Engineer: The target is an alphaproteobacterial response regulator receiver domain-containing protein: MGGNGITVLVVEDEALVRMDIALFLEDEGFQVLEASNADDAISLLDAHPEVRLMFTDIDMPGSMDGLKLAAAVRDRWPPVKIIVTSGHRHMSDDTLPFVGRFFSKPYDPSRVIHAIREMI

The starting design is an 82-residue minibinder: SSFPEQLERLEQAIVFLAFYDRSGEIPPDGLRGMARHLAIAIRGFLDATSRAEEAKRALRAVAREGEFKDPVIARYLRDVLA

This is the structural model for those sequences.
Amino acid sequence: MGGNGITVLVVEDEALVRMDIALFLEDEGFQVLEASNADDAISLLDAHPEVRLMFTDIDMPGSMDGLKLAAAVRDRWPPVKIIVTSGHRHMSDDTLPFVGRFFSKPYDPSRVIHAIREMI
Amino acid sequence: SSFPEQLERLEQAIVFLAFYDRSGEIPPDGLRGMARHLAIAIRGFLDATSRAEEAKRALRAVAREGEFKDPVIARYLRDVLA
């Protein structure tokens, strides 16, 4: 089993997109926690020290966008690996303001899963 | 999550699916995959709740108003909400 029960946090405000990637991850053997915004993501990270990776959309509206969330996670939970996605920005791994991976939307779930396996 | 919260999430997912079906922003194969996953999530919800008929009525209403151009997507929703 590829995911081996490792816990991944998915942060995405669009319910369709969030359910889609969560099911791909679950099919690969990951345990998946879901958040629809940054505040819920922070609450889940506080409650779930077993989280090994956060996969977050950076285009989220609200008080904290995904890049600010990722920076907060880097500072407060350093072992947690970070992948970010965007539909409005093209970035590369090298241009992120933190160590992590970037995928533009629409992303190929297989490539995301491969990246997760490399990082954890 | 409570029944109303889970139902609302599924309703919102249907709305997004219909939006992307009309806009063409997502290639058809990718959107069909998302529709299949949404149907799986709906099935799981309906199987887990004691209020399945109430949920079906609500989801059918949103799915009908969302009217889908792609017949494959339409069939996924019709089958799970039958």
């Amino acid at each position: 089993m590829g995911g081996n029960g490792i816990t991944v946090l998915v942060v995405e405000d669009e319910a369709l997109v969030r359910m889609d990637i969560a099911l791909f991850l679950e099919d690969e053997g990951f345990q998946v926690l879901e958040a629809s915004n940054a505040d819920d993501a922070i609450s889940l990270l506080d409650a779930h020290p077993e989280v090994r990776l956060m996969f977050t959309d950076i285009d989220m509206p609200g008080s904290m966008d995904g890049l600010k969330l990722a920076a907060a996670v880097r500072d407060r939970w350093p072992p947690v690996k970070i992948i970010v996605t965007s539909g409005h920005r093209h970035m590369s791994d090298d241009t992120l303001p933190f160590v992590g991976r970037f995928f533009s939307k629409p992303y190929d779930p297989s490539r995301v899963i491969h990246a997760i396996r490399e990082m954890i | 999550s409570s029944f109303p919260e889970q139902l609302e999430r599924l309703e919102q997912a249907i709305v997004f699916l219909a939006f992307y079906d009309r806009s063409g922003e997502i290639p058809p194969d990718g959107l069909r995959g998302m529709a299949r996953h949404l149907a799986i999530a709906i099935r799981g919800f309906l199987d887990a709740t004691s209020r399945a008929e109430e949920a079906k009525r609500a989801l059918r209403a949103v799915a009908r108003e969302g009217e889908f151009k792609d017949p494959v997507i339409a069939r996924y929703l019709r089958d799970v909400l039958a």

Where do they meet?

Analyst: Binder helices 1 and 2 cover a hydrophobic patch formed by the target's Ala15, Leu16, Met19, Leu23 and Phe24. The binder's Tyr20 and His37 add hydrogen bonds to target Glu14 and Asp20, respectively. Every structure and binding effect here is computed rather than measured.

Engineer: With the start as the reference, what do Arg9Tyr and Leu38Asn do together?

Analyst: The mutant is predicted to bind far worse and has no reliable placement. It removes a helix 1 charge near the like-charged target Arg18, but also puts a polar amide where a helix 2 leucine touches target Leu16 and Met19. Burying that amide may be costly, though neither substitution is isolated.

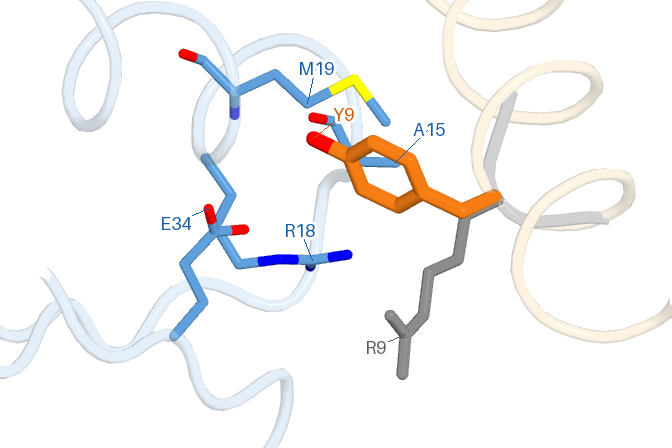
Arg9Tyr overlaid on the reference pose near target Arg18, Met19 and Glu34, with the old side chain gray, the new one orange and target residues blue. Each close-up shows one of several predicted models, with close polar atoms joined by dashes; the description keeps to bonds found in a majority of the models.

Engineer: What about His37Tyr, in helix 2?

Analyst: It is a far poorer predicted binder. The histidine hydrogen-bonds to both the side chain and backbone of target Asp20 while resting against Leu23 and Phe24. Tyrosine yields no dependable pose, perhaps because its longer ring cannot reproduce that geometry.

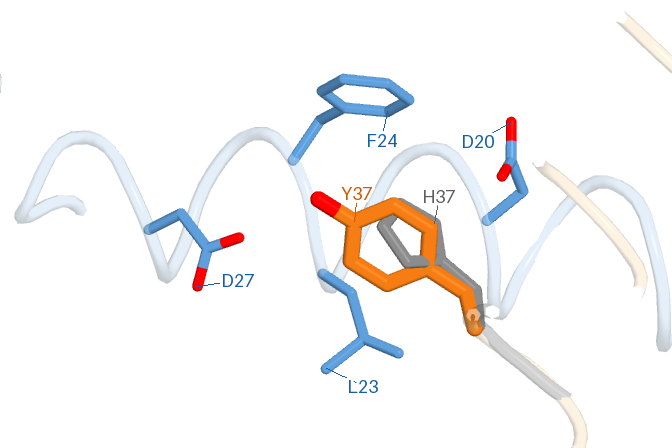
His37Tyr overlaid on the reference pose beside target Asp20, Leu23 and Phe24.

Engineer: And Ala13Val with Phe16Ile, in helix 1?

Analyst: By the model, this mutant is far less likely to bind. The original alanine touches target Ala15 and Leu16, and the phenylalanine meets target Glu14 and Leu16. Both replacements branch near the backbone, which could crowd the interface or weaken the helix, but the pose is uncertain and their effects cannot be separated.

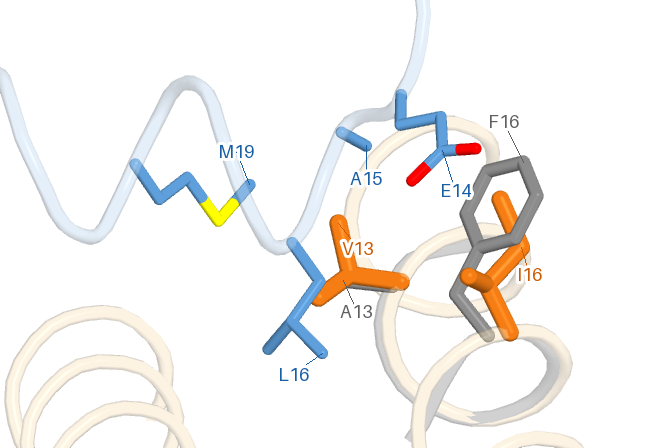
Ala13Val and Phe16Ile overlaid on the reference pose near target Glu14, Ala15 and Leu16.

Engineer: How does Gly44Arg fare?

Analyst: It is predicted to bind better. This helix 2 glycine has no lasting target contact, whereas arginine reaches target Glu26 to form a salt bridge. Binder Met34 also gains contact with target Val17. The charge pairing probably helps, as may arginine's greater preference for helices. This mutant becomes the reference.

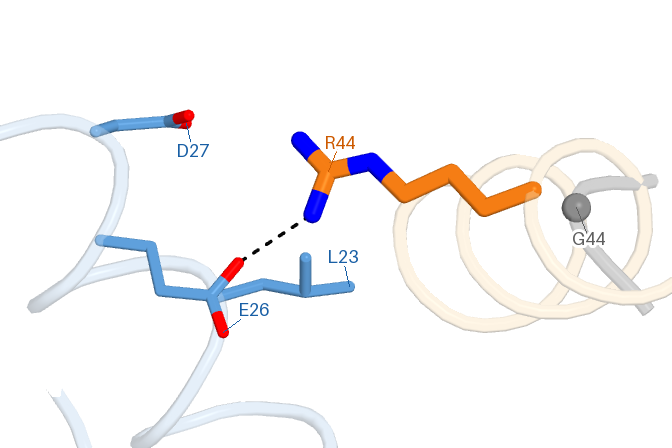
Gly44Arg with target Leu23, Glu26 and Asp27.

Engineer: What does Gly30Arg do, earlier in that helix?

Analyst: It gives a better predicted binder. A position with no steady contact now forms a salt bridge with target Asp20 and leans on target Pro109. Arginine seems to suit both, offering a charged tip and a hydrocarbon stem. The reference now carries Gly30Arg and Gly44Arg.

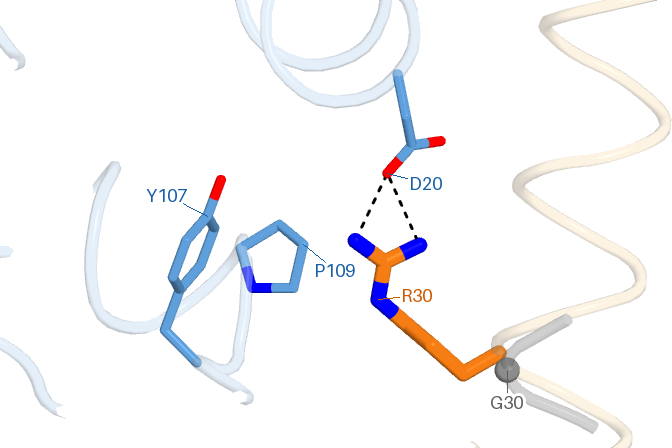
Gly30Arg with target Asp20, Tyr107 and Pro109.

Engineer: And His37Arg on that background?

Analyst: Binding is predicted to be far worse. Arginine forms a salt bridge with target Asp20 but gives up histidine's hydrogen bonds there and its contact with target Met19. Binder Tyr20 also loses target Leu16. New contacts, including salt bridges from binder Arg9 and Arg44 to target Glu34 and Asp27, do not compensate. Precise geometry appears to matter more here than charge.

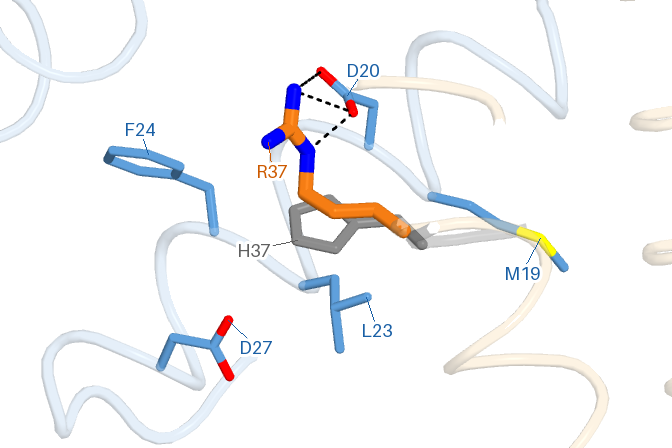
His37Arg with target Met19, Asp20, Leu23 and Phe24.

Engineer: What happens with Tyr20Met plus Arg30Tyr?

Analyst: The mutant is less likely to bind, by the model. In helix 1, methionine loses tyrosine's hydrogen bond to target Glu14 and its packing against Glu14 and Leu16. At binder position 30, tyrosine touches target Pro106 instead of Asp20 and Pro109. Each substitution removes a partner for a target acid, so either could be responsible.

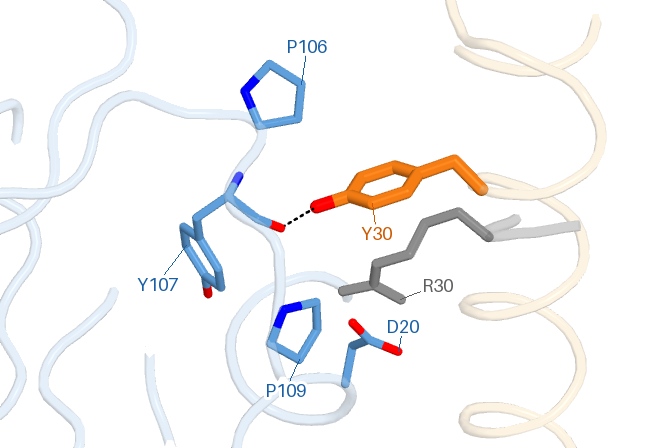
Arg30Tyr with target Asp20, Pro106 and Pro109.

Engineer: How about Leu17Glu, in helix 1?

Analyst: That is a poorer predicted binder. Glutamate still touches target Leu16, but a carboxylate is probably an awkward neighbor for that nonpolar side chain. Binder Tyr20 also loses its packing against target Glu14 and Leu16, although binder Arg9 gains target Met19 and Glu34.

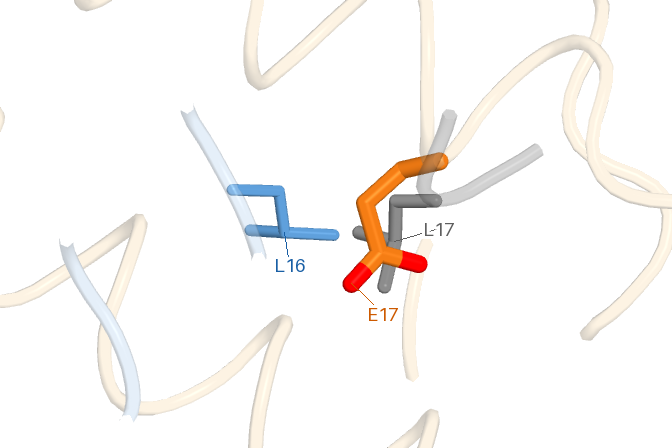
Leu17Glu with target Leu16.

Engineer: What does His37Ile do?

Analyst: The mutant is predicted to bind far worse, with no trustworthy pose. Isoleucine is hydrophobic enough for target Met19, Leu23 and Phe24, but its side chain cannot replace histidine's hydrogen bonds to target Asp20, a likely cost.

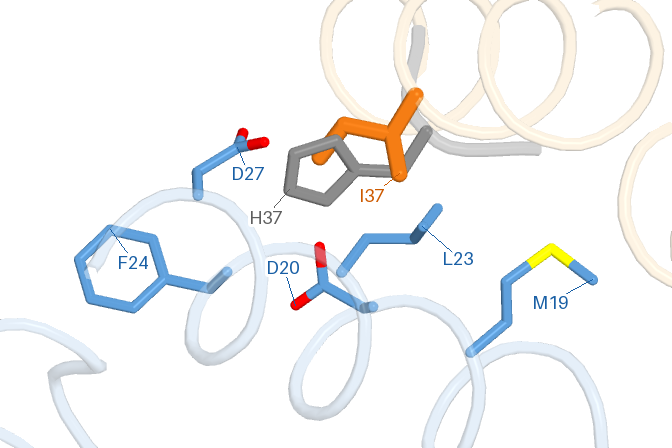
His37Ile overlaid on the reference pose near target Met19, Asp20, Leu23 and Phe24.

Engineer: And Arg30Gln?

Analyst: By the model, it is less likely to bind. Glutamine hydrogen-bonds to the backbone of target Tyr107, replacing the salt bridge to Asp20 and the contact with Pro109. Binder Tyr20 also stops packing against target Glu14. A neutral hydrogen bond seems a poor exchange for arginine's interactions.

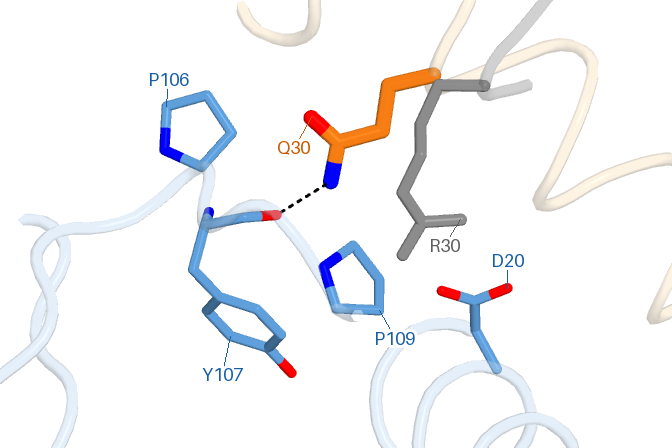
Arg30Gln with target Asp20, Tyr107 and Pro109.

Engineer: What if His37Arg comes with Ala41Arg, also in helix 2?

Analyst: The pair makes a far poorer predicted binder. Binder Arg41 keeps alanine's contact with target Met19 and adds a salt bridge to target Glu34. Binder Arg37 trades histidine's hydrogen bonds for a salt bridge to target Asp20, while binder Arg30 loses its own, suggesting competition for that acid. Binder Leu38 also loses target Met19. His37Arg alone causes a large drop, so Ala41Arg need not be at fault.

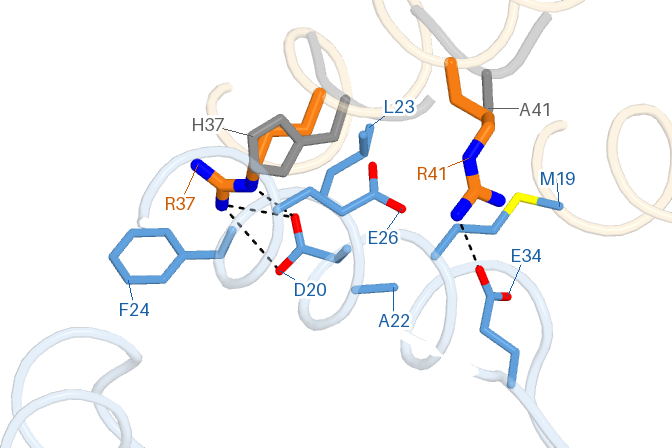
His37Arg and Ala41Arg with target Met19, Asp20, Leu23 and Glu34.

Engineer: How do Gly33His and Met34His fare together?

Analyst: This mutant is far less likely to bind, by the model, and its placement is unresolved. In the reference, these helix 2 residues sit by target Asp20, the glycine just grazing it and the methionine also covering target Leu16 and Val17. Polar rings may fit poorly there, but the cost cannot be assigned to either one.

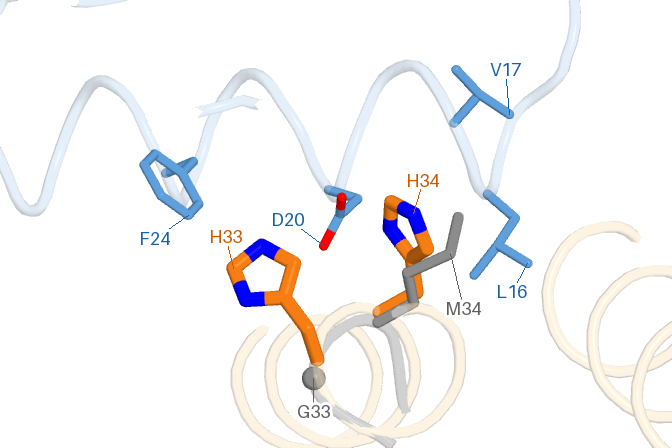
Gly33His and Met34His overlaid on the reference pose near target Leu16, Val17 and Asp20.

Engineer: What about His37Val?

Analyst: It is predicted to bind far worse, again without a reliable pose. Valine's short side chain offers no hydrogen bonds to target Asp20 and probably cannot span target Met19, Leu23 and Phe24 as histidine does.

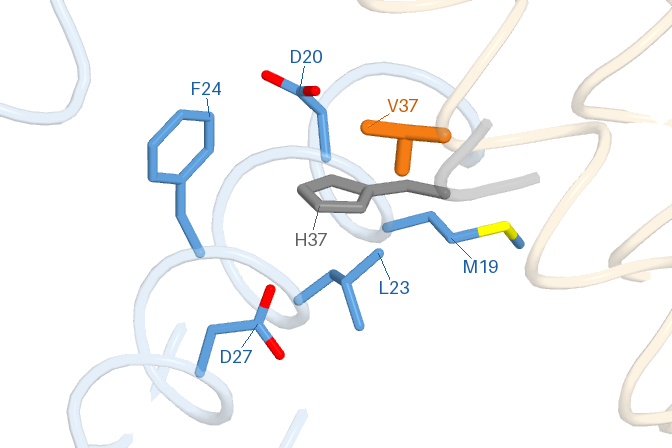
His37Val overlaid on the reference pose beside target Asp20, Leu23 and Phe24.

Engineer: And Phe16Gln with Ala41Arg?

Analyst: This is a better predicted binder. Glutamine keeps phenylalanine's contacts with target Glu14 and Leu16, and its amide adds hydrogen bonds to the backbone of target Ala15 and Leu16. Arginine still touches target Met19 and forms salt bridges with Glu26 and Glu34. Binder Leu10 gains target Met19 as binder Leu38 loses it, and binder Tyr20 loses packing against target Glu14. The new polar contacts plausibly explain the gain, though the credit belongs to the pair. Both substitutions join the reference.

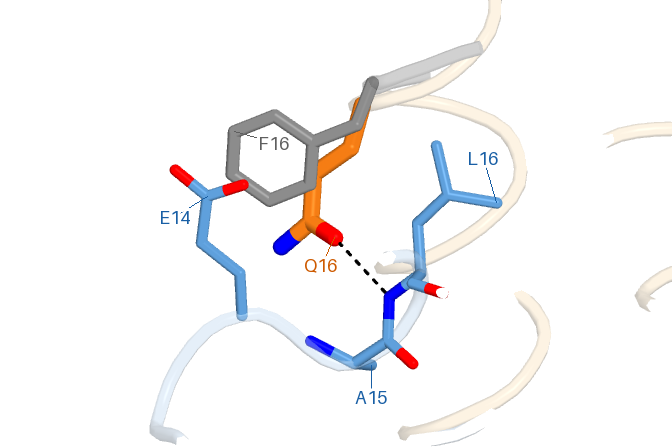
Phe16Gln with target Glu14, Ala15 and Leu16.

Engineer: How does His37Arg behave in this reference?

Analyst: The mutant is predicted to bind worse. A salt bridge again replaces histidine's hydrogen bonds to target Asp20, and contact with target Phe24 disappears. Binder Arg41 also loses its bridge to target Glu26, so the longer side chain may disturb its neighbors.

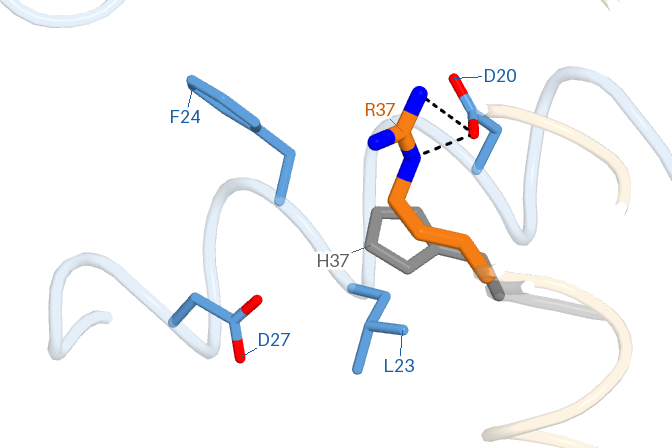
His37Arg with target Asp20, Leu23, Phe24 and Asp27.

Engineer: What does Leu17Trp do?

Analyst: It makes binding less likely, by the model. Tryptophan touches target Leu16 just as leucine does, gaining no partner for its bulk, while binder Arg41 loses target Glu26. A small shift of the binder is possible, but the local contacts do not explain the result.

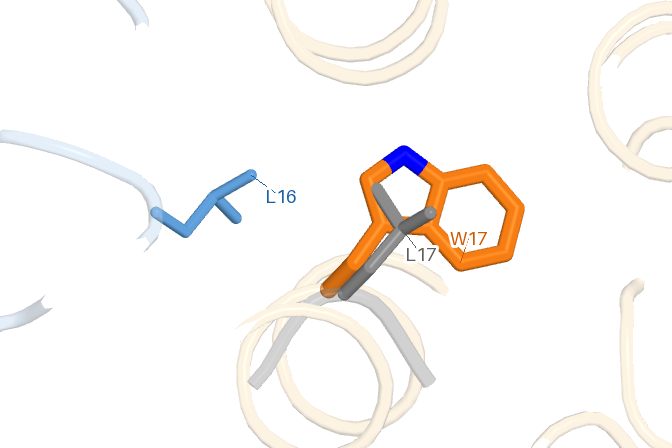
Leu17Trp with target Leu16.

Engineer: And Met34Leu?

Analyst: The result is a far poorer predicted binder. Leucine keeps target Leu16 and Asp20 but misses Val17, and binder His37 loses target Phe24. Although both side chains are hydrophobic, unbranched methionine apparently reaches where leucine cannot.

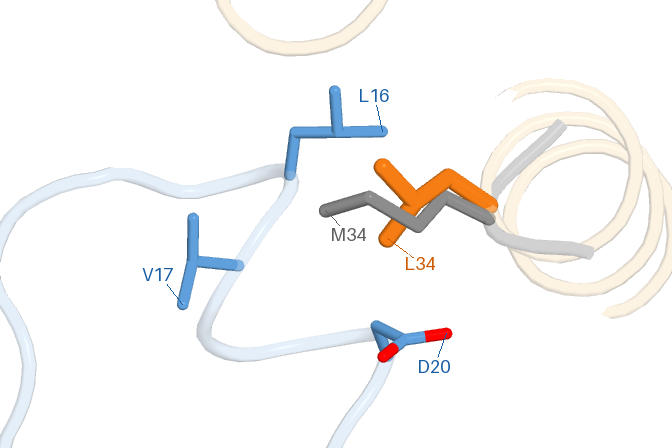
Met34Leu with target Leu16, Val17 and Asp20.

Engineer: How about Ile40Lys, in helix 2?

Analyst: Predicted binding is about the same. Lysine preserves isoleucine's contact with target Leu23 and adds a salt bridge to target Asp27, while binder Arg41 also meets that leucine. The bridge may only repay the cost of drawing its charges out of water. The reference keeps isoleucine.

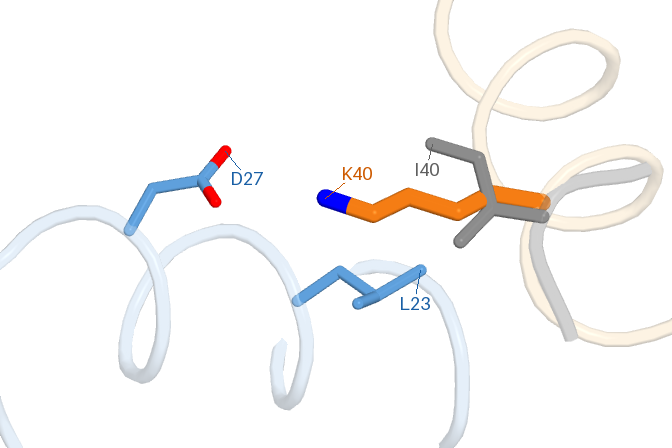
Ile40Lys with target Leu23 and Asp27.

Engineer: What happens with Gly33Ile?

Analyst: By the model, it is about as likely to bind. Glycine only brushes target Asp20, whereas isoleucine rests against target Phe24. There seems to be room for a side chain but little reward, and the substitution is not carried forward.

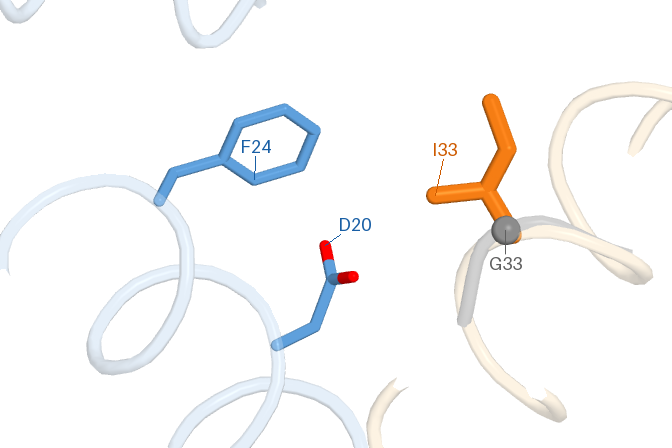
Gly33Ile with target Asp20 and Phe24.

Engineer: Which design ranks best overall?

Analyst: The one carrying Phe16Gln, Gly30Arg, Ala41Arg and Gly44Arg. It is a far better predicted binder than the start, with a confidently modelled interface: SSFPEQLERLEQAIVQLAFYDRSGEIPPDRLRGMARHLAIRIRRFLDATSRAEEAKRALRAVAREGEFKDPVIARYLRDVLA

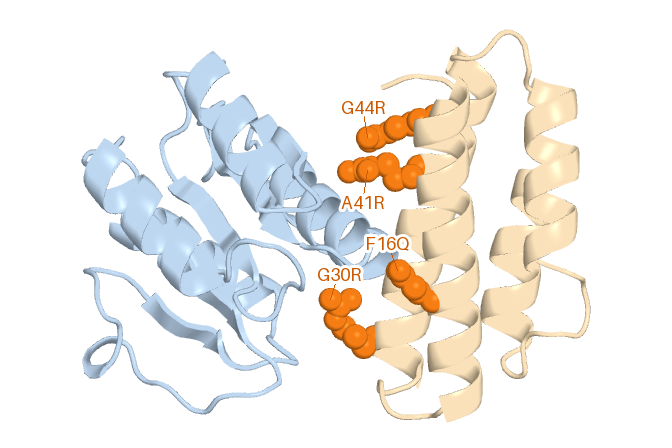
The whole final complex, with the target pale blue, the binder pale orange and side chains that differ from the start as orange spheres.

Engineer: So what does this target want from a binder?

Analyst: The predictions favor a closely fitted center. Binder His37 hydrogen-bonds to target Asp20 while touching Leu23 and Phe24, and binder Met34 reaches across target Leu16 and Val17. The binder's small Ala13 and nonpolar Leu17 and Leu38 help enclose target Leu16.

Around that center, they favor polar partners: arginines at binder positions 30, 41 and 44 for target Asp20, Glu26 and Glu34, glutamine at 16 for the target backbone, and tyrosine at 20 for target Glu14. Support for binder positions 13, 16, 20, 38 and 41 comes only from paired substitutions, so it is less certain.

They disfavor replacing binder His37 or Arg30, even when new contacts appear, putting leucine at 34, or putting an acid or a bulky ring at 17. Binder positions 33 and 40 tolerate isoleucine and lysine, respectively, but those extra contacts bring no clear predicted gain.